A tryptophan on one of the target's helices offers its broad ring to a binder, amid other aromatic side chains, lysines and arginines. The target is cytochrome c oxidase assembly factor 6 from Debaryomycetaceae, and the binder is a nanobody. All structures and binding effects here are computed, and none is measured.

Target: MGLFSGLTEVTVAPDKAQRVKCWDKRDRFFQCLDEHYIDNSLDKKELAKVNDKCGEIKKEFEEDCAASWVKYFQEKRFNDLVRQRYIAKLESEGAQPLPFKIEGVKK

Starting nanobody: QVKLEESGGGLVQAGGSLRLSCAASGSTSTLDSMGWFRQAPGKEREFVADIDLKDGIPYYADSVKGRFTIYRDNYKNTVYLQMNSLKPEDTAVYYCNAMSESEYEEYWGQGTQVTVSS

The two are predicted to dock like this:
Amino acid sequence: MGLFSGLTEVTVAPDKAQRVKCWDKRDRFFQCLDEHYIDNSLDKKELAKVNDKCGEIKKEFEEDCAASWVKYFQEKRFNDLVRQRYIAKLESEGAQPLPFKIEGVKK
Amino acid sequence: QVKLEESGGGLVQAGGSLRLSCAASGSTSTLDSMGWFRQAPGKEREFVADIDLKDGIPYYADSVKGRFTIYRDNYKNTVYLQMNSLKPEDTAVYYCNAMSESEYEEYWGQGTQVTVSS
Repeated sequence: MGLFSGLTEVTVAPDKAQRVKCWDKRDRFFQCLDEHYIDNSLDKKELAKVNDKCGEIKKEFEEDCAASWVKYFQEKRFNDLVRQRYIAKLESEGAQPLPFKIEGVKK
Repeated sequence: QVKLEESGGGLVQAGGSLRLSCAASGSTSTLDSMGWFRQAPGKEREFVADIDLKDGIPYYADSVKGRFTIYRDNYKNTVYLQMNSLKPEDTAVYYCNAMSESEYEEYWGQGTQVTVSS
């Protein structure tokens, strides 16, 4: 470990081509989850459906991304969905739309 | 293109507090989020918190929710992590992270050590 550089000099910056592949597979996996109405892909109750409906693209996502990112992206997707539903619920009860964009919702 | 400069780590007793800072400089206009990950010895790097730079909405890992608060200063492209009620299991190197979806870029700070003694 370098005393002065941490990750910035000793670790070769991740290949951008590999990052593009990882994020493309992330998006395709998430599209599959959306199409099959799977909210929390890390929930044990959903695991069988995730593997049955989206297992091939999930495997590609896991192969092209580092494990910590695989976990992070799935957690963030679920948190984004919860937020979007809360906002949609408020709007259906007469609340005014929020002044900001809500990331990650496709329906 | 983007540099992340962290500060605020240190040694603190359990129950104590620390505030981490991360300043982003360079071509920051395409950043979508900034946040924090941490890595304890022998464990994988794990998500702690991030904040969406467009709408300011924070997200937290379950293990820190209610104890940590992430917030930003838009003028300085600086993100802060207020860590309260610290526990020994919070001991780790904390890394600032920033991401740009449009650029396919991820950026990391050098890491700052947080050590919580019992």

Numbering runs sequentially along each chain, without an antibody scheme, and residues are the binder's unless assigned to the target. That tryptophan, target W69, lies against framework residues F37 and W108 and against M99 of CDR3. Framework F37 and F47 meet target Y72. Each trial is compared with the reference, the best design so far, initially the starting nanobody.

Trial 1. What follows from D52A in CDR2 and S100R in CDR3?

Result: The score is about level, so the reference stays. Position 52 has no lasting target contact either way, and position 100 only grazes target W23. The binder shifts, gaining hydrogen bonds to target S68 and D24 while losing M99's contact with target F73 and E105's salt bridges to target K16 and R19. These changes may offset each other.

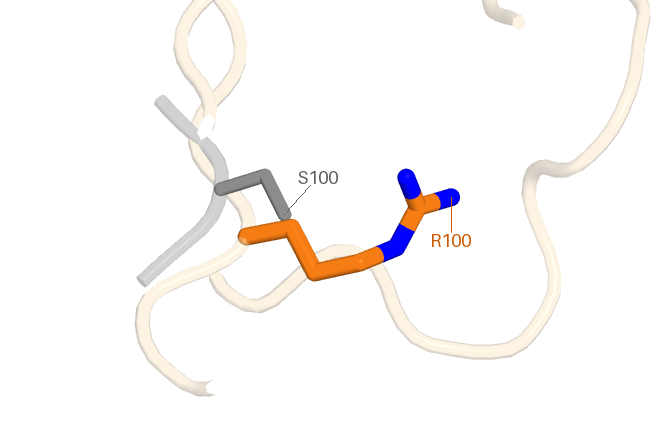
S100R, with no target residue near enough to draw; close-ups show old side chains in gray, new ones in orange and target residues in blue. In every panel, a dashed line is a polar contact in that particular model; some don't hold up in repeat predictions, and the text doesn't count them.

Trial 2. How do E103D and Y104W in CDR3 fare?

Result: The pair scores below the reference. E103's backbone hydrogen-bonds to target K16, while Y104 makes a backbone hydrogen bond to target R19 and rests against target V20 and W23. Tryptophan may be too bulky there, but the variant has no reliable pose to check.

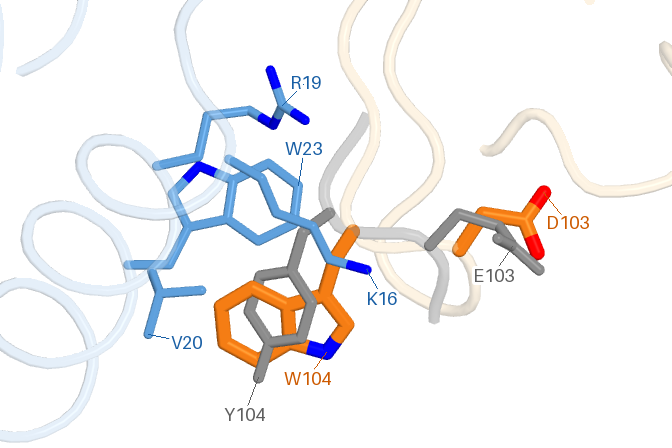
Y104W and E103D with target K16, R19, V20 and W23.

Trial 3. What about E101D and E105M, also in CDR3?

Result: Predicted affinity is far lower. E101 lies against target W23 and forms a salt bridge with target R26, and E105 pairs with target K16 and R19. Shortening one acid and neutralizing the other could disrupt this charge matching, though the new pose is uncertain.

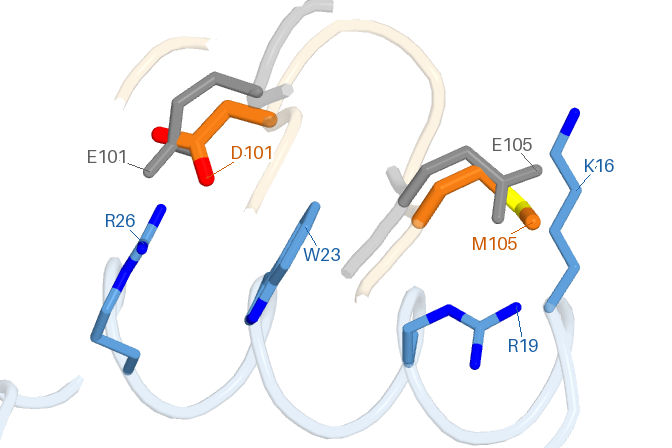
E105M and E101D with target K16, R19, W23 and R26.

Trial 4. What happens with Y59H in CDR2 and E101W in CDR3?

Result: This design is less likely to bind, by the model. Y59 touches target N79 and hydrogen-bonds to target D80 and R83. Histidine has less reach, and tryptophan cannot replace E101's charge. Either could matter, and the model cannot place the variant dependably.

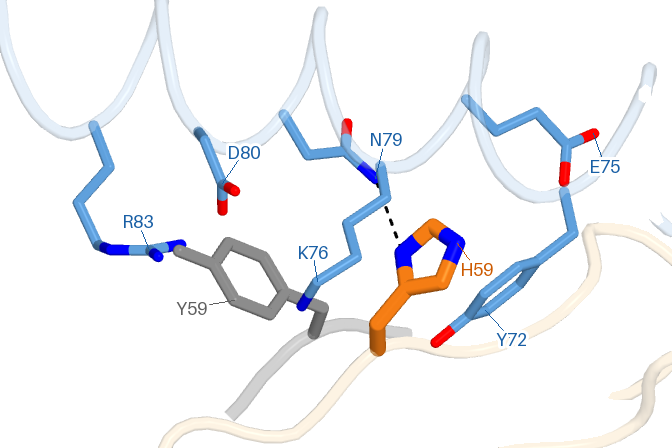
Y59H with target Y72, E75, K76, N79, D80 and R83.

Trial 5. And Y59K in CDR2 with M99I in CDR3?

Result: The variant is inferior by the score, and its pose is unresolved. Lysine replaces a ring with a positive charge near target K76 and R83. Branched isoleucine may fit poorly where flexible M99 meets target W23, W69 and F73. Both explanations are conjecture.

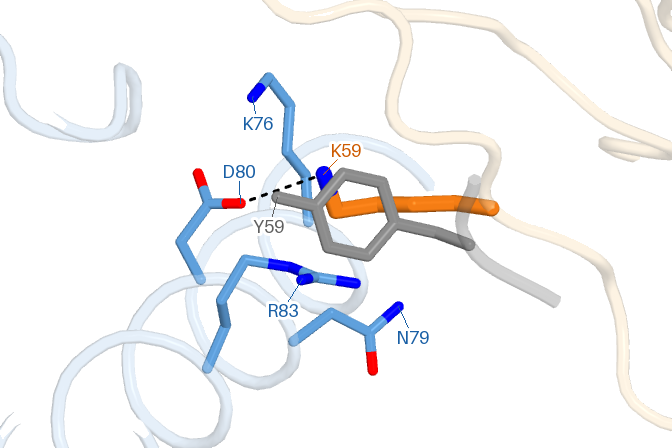
Y59K with target K76, N79, D80 and R83.

Trial 6. What comes of D55S in CDR2 and Y104L in CDR3?

Result: The modelled interaction gets weaker. Serine cannot keep D55's salt bridge to target R83, and leucine lacks the ring that Y104 lays against target V20 and W23. No trustworthy pose emerges, and the two effects cannot be separated.

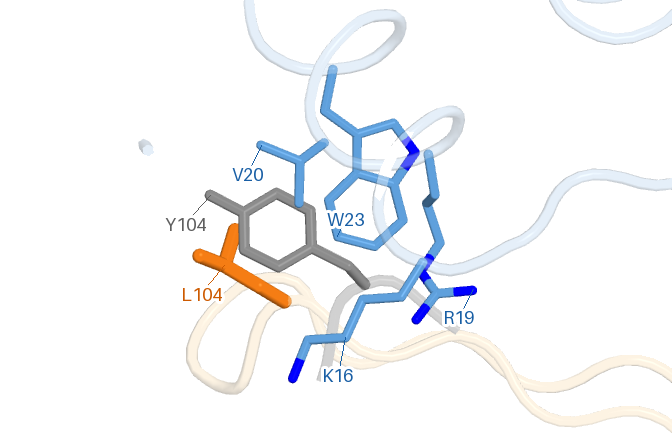
Y104L with target K16, R19, V20 and W23.

Trial 7. What does I57Y in CDR2 do?

Result: It scores above the reference and takes its place. Both side chains lie against target R83, but an aromatic face plausibly suits arginine's flat, charged end better. The binder also shifts, and D52 gains a salt bridge to that arginine.

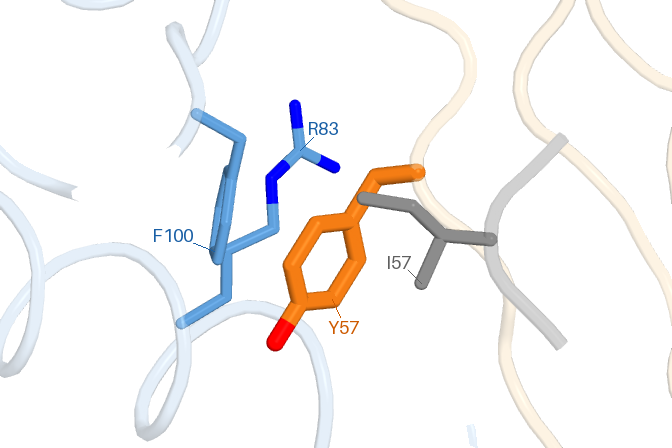
I57Y with target R83 and F100.

Trial 8. How does D50F in CDR2 fare?

Result: Predicted affinity is lower. D50 hydrogen-bonds to target Y72 and forms a salt bridge with target K76, whereas phenylalanine only rests against Y72. In the shifted pose Y59 reaches target K76, but D52 loses target R83. Nonpolar contact seems a poor exchange for these polar links.

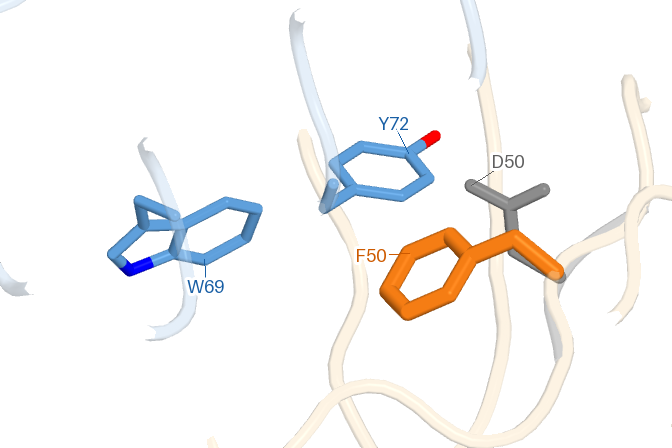
D50F with target W69 and Y72, the old binder overlaid on the new pose.

Trial 9. What about Y57W in CDR2 and S100Y in CDR3?

Result: The score hardly moves, and the reference is retained. W57 still lies against target R83, and Y100 only brushes target W23, as serine does. Among other shifts, Y59 trades its hydrogen bonds for contact with target E75 and K76. Either ring appears acceptable at position 57.

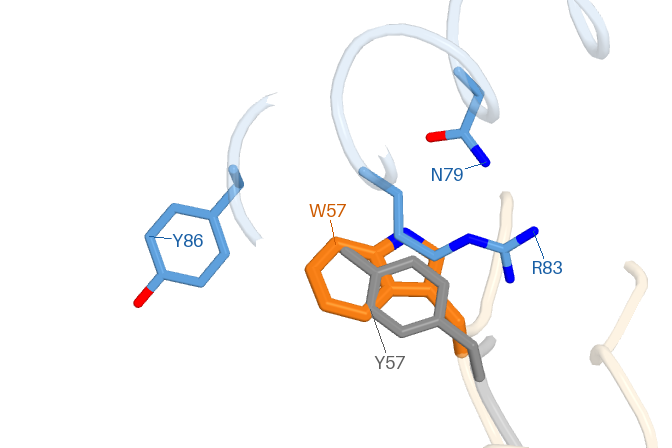
Y57W with target N79, R83 and Y86.

Trial 10. What follows from S33T in CDR1 and G56N in CDR2?

Result: The pair is superior by the score, and both substitutions enter the reference. Position 33 skims target K76 before and after, and position 56 makes no lasting contact. Y59 moves from target D80 and R83 onto E75 and K76, but it does so in trial 9 without benefit, so the contacts leave this gain unexplained.

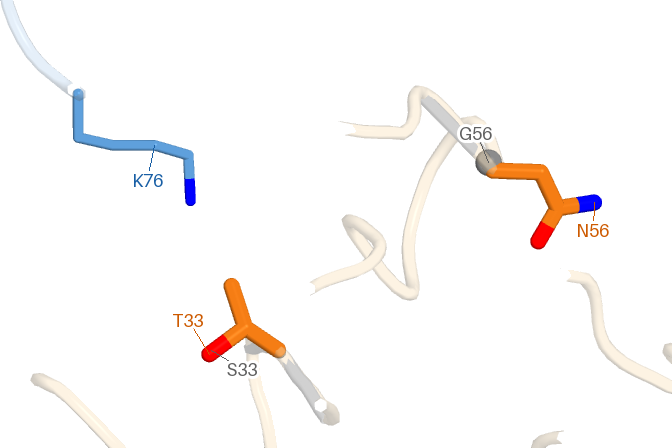
S33T and G56N with target K76, the old binder overlaid on the new pose.

Trial 11. How do D50Y in CDR2 and E103D in CDR3 fare?

Result: The modelled interaction gets weaker. D103 keeps the backbone hydrogen bond to target K16. Y50 touches target Y72 and K76 and hydrogen-bonds to target D80, but gives up aspartate's hydrogen bond and salt bridge, while Y59 loses target K76. Position 50 is the likelier cause, though it is not isolated here.

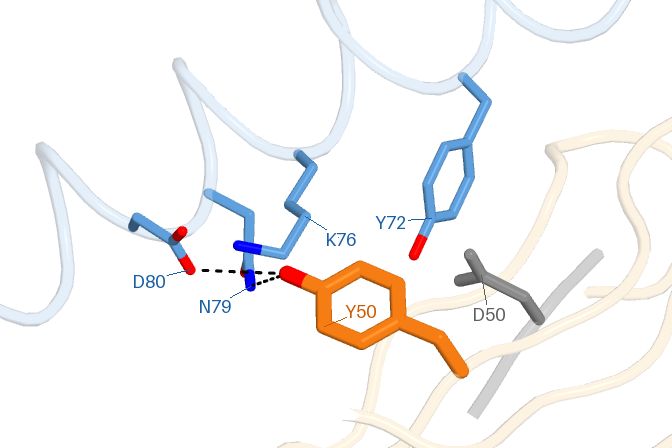
D50Y with target Y72, K76, N79 and D80.

Trial 12. What happens with D50F and D52S in CDR2?

Result: The design scores below the reference. F50 again keeps only nonpolar contact with target Y72, and S52 gives up the salt bridge to target R83. New contacts in the shifted pose, Y59 with target D80 and N97 with target W69, apparently do not compensate.

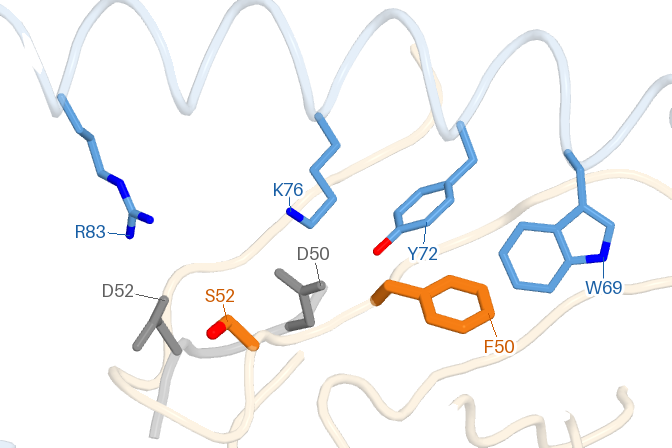
D50F and D52S with target W69, Y72, K76 and R83.

Trial 13. And Y59D in CDR2 with Y104H in CDR3?

Result: Binding is less likely, by the model. D59 touches and hydrogen-bonds to target N79 but lacks tyrosine's contact with target E75 and K76. H104 keeps Y104's partners with a smaller ring, and the binder shifts. Reduced aromatic surface at either position could be responsible.

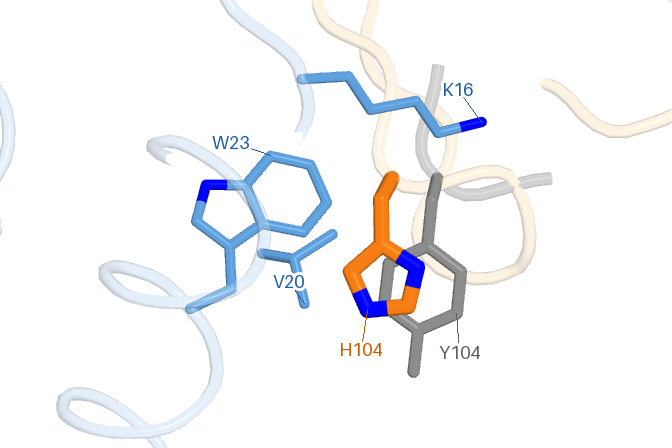
Y104H with target K16, V20 and W23.

Trial 14. What comes of M99L and E106D in CDR3?

Result: Predicted affinity is higher, and this becomes the reference. In a shifted pose, L99 holds target W23 and W69 but loses F73. D106 keeps glutamate's contacts with target R19 and W69 and adds a salt bridge to R19. Leucine may fit the tryptophans more snugly, but neither substitution can be credited alone.

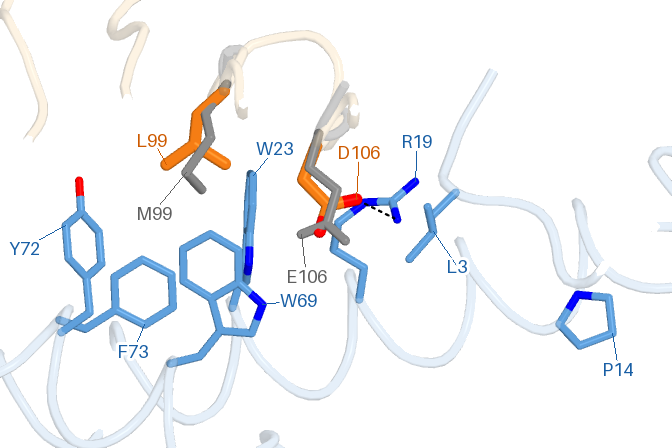
E106D and M99L with target L3, P14, R19, W23, W69, Y72 and F73.

Trial 15. What does L99P in CDR3 do?

Result: It scores far below the reference. Proline touches target W23 but no longer W69, the binder shifts, and D106 loses its salt bridge. Proline's short reach and constrained backbone probably both disturb the loop's fit.

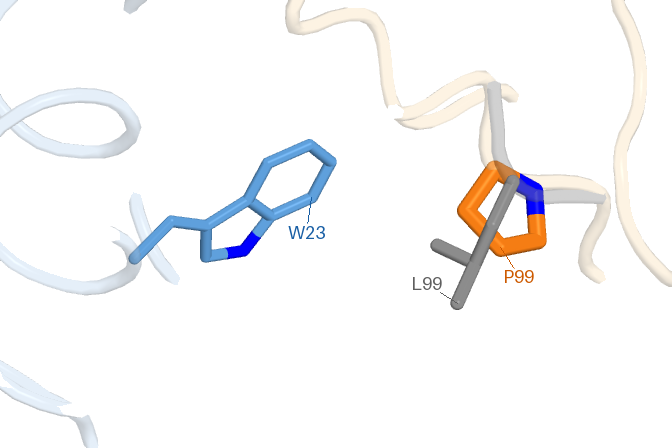
L99P with target W23, the old binder overlaid on the new pose.

Trial 16. How does D106S in CDR3 fare?

Result: Predicted affinity is essentially unchanged, and the reference keeps D106. Serine still touches target R19 but loses the salt bridge and target W69, which N97 now contacts. That salt bridge therefore seems dispensable.

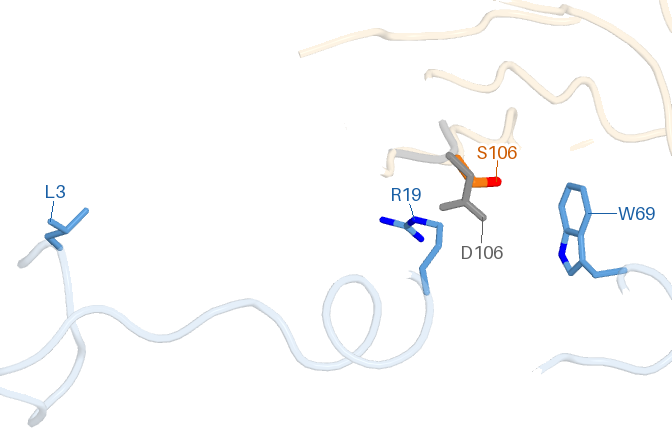
D106S with target L3, R19 and W69.

The best design overall comes from trial 14 and carries S33T, G56N, I57Y, M99L and E106D. It scores far above the starting nanobody, with a confidently predicted interface.

Final nanobody: QVKLEESGGGLVQAGGSLRLSCAASGSTSTLDTMGWFRQAPGKEREFVADIDLKDNYPYYADSVKGRFTIYRDNYKNTVYLQMNSLKPEDTAVYYCNALSESEYEDYWGQGTQVTVSS

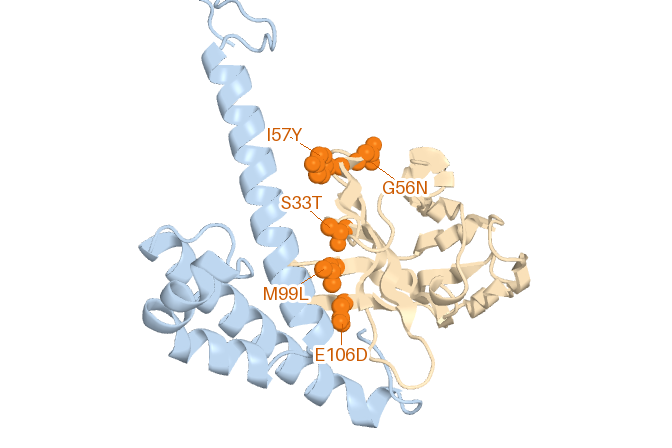
The final complex, with the target in pale blue, the binder in pale orange and side chains that differ from the start as orange spheres.

The predictions favor a binder that covers the target's aromatic residues with nonpolar side chains and meets its positive charges with acids. Leucine at 99 spans target W23 and W69, supported by framework F37, F47 and W108 around target W69 and Y72, although those framework positions are untested. Position 57 favors an aromatic ring against target R83, and position 50 favors aspartate between target Y72 and K76.

On the less certain evidence of paired substitutions, the model also favors keeping Y59 along target E75, K76 and N79, Y104 against target V20 and W23, D55 at target R83, E101 at target R26 and E105 at target K16 and R19. Positions 100 and 106 appear more tolerant. The predictions argue against aromatic rings at 50, against altering E101 and E105 together, and against proline at 99.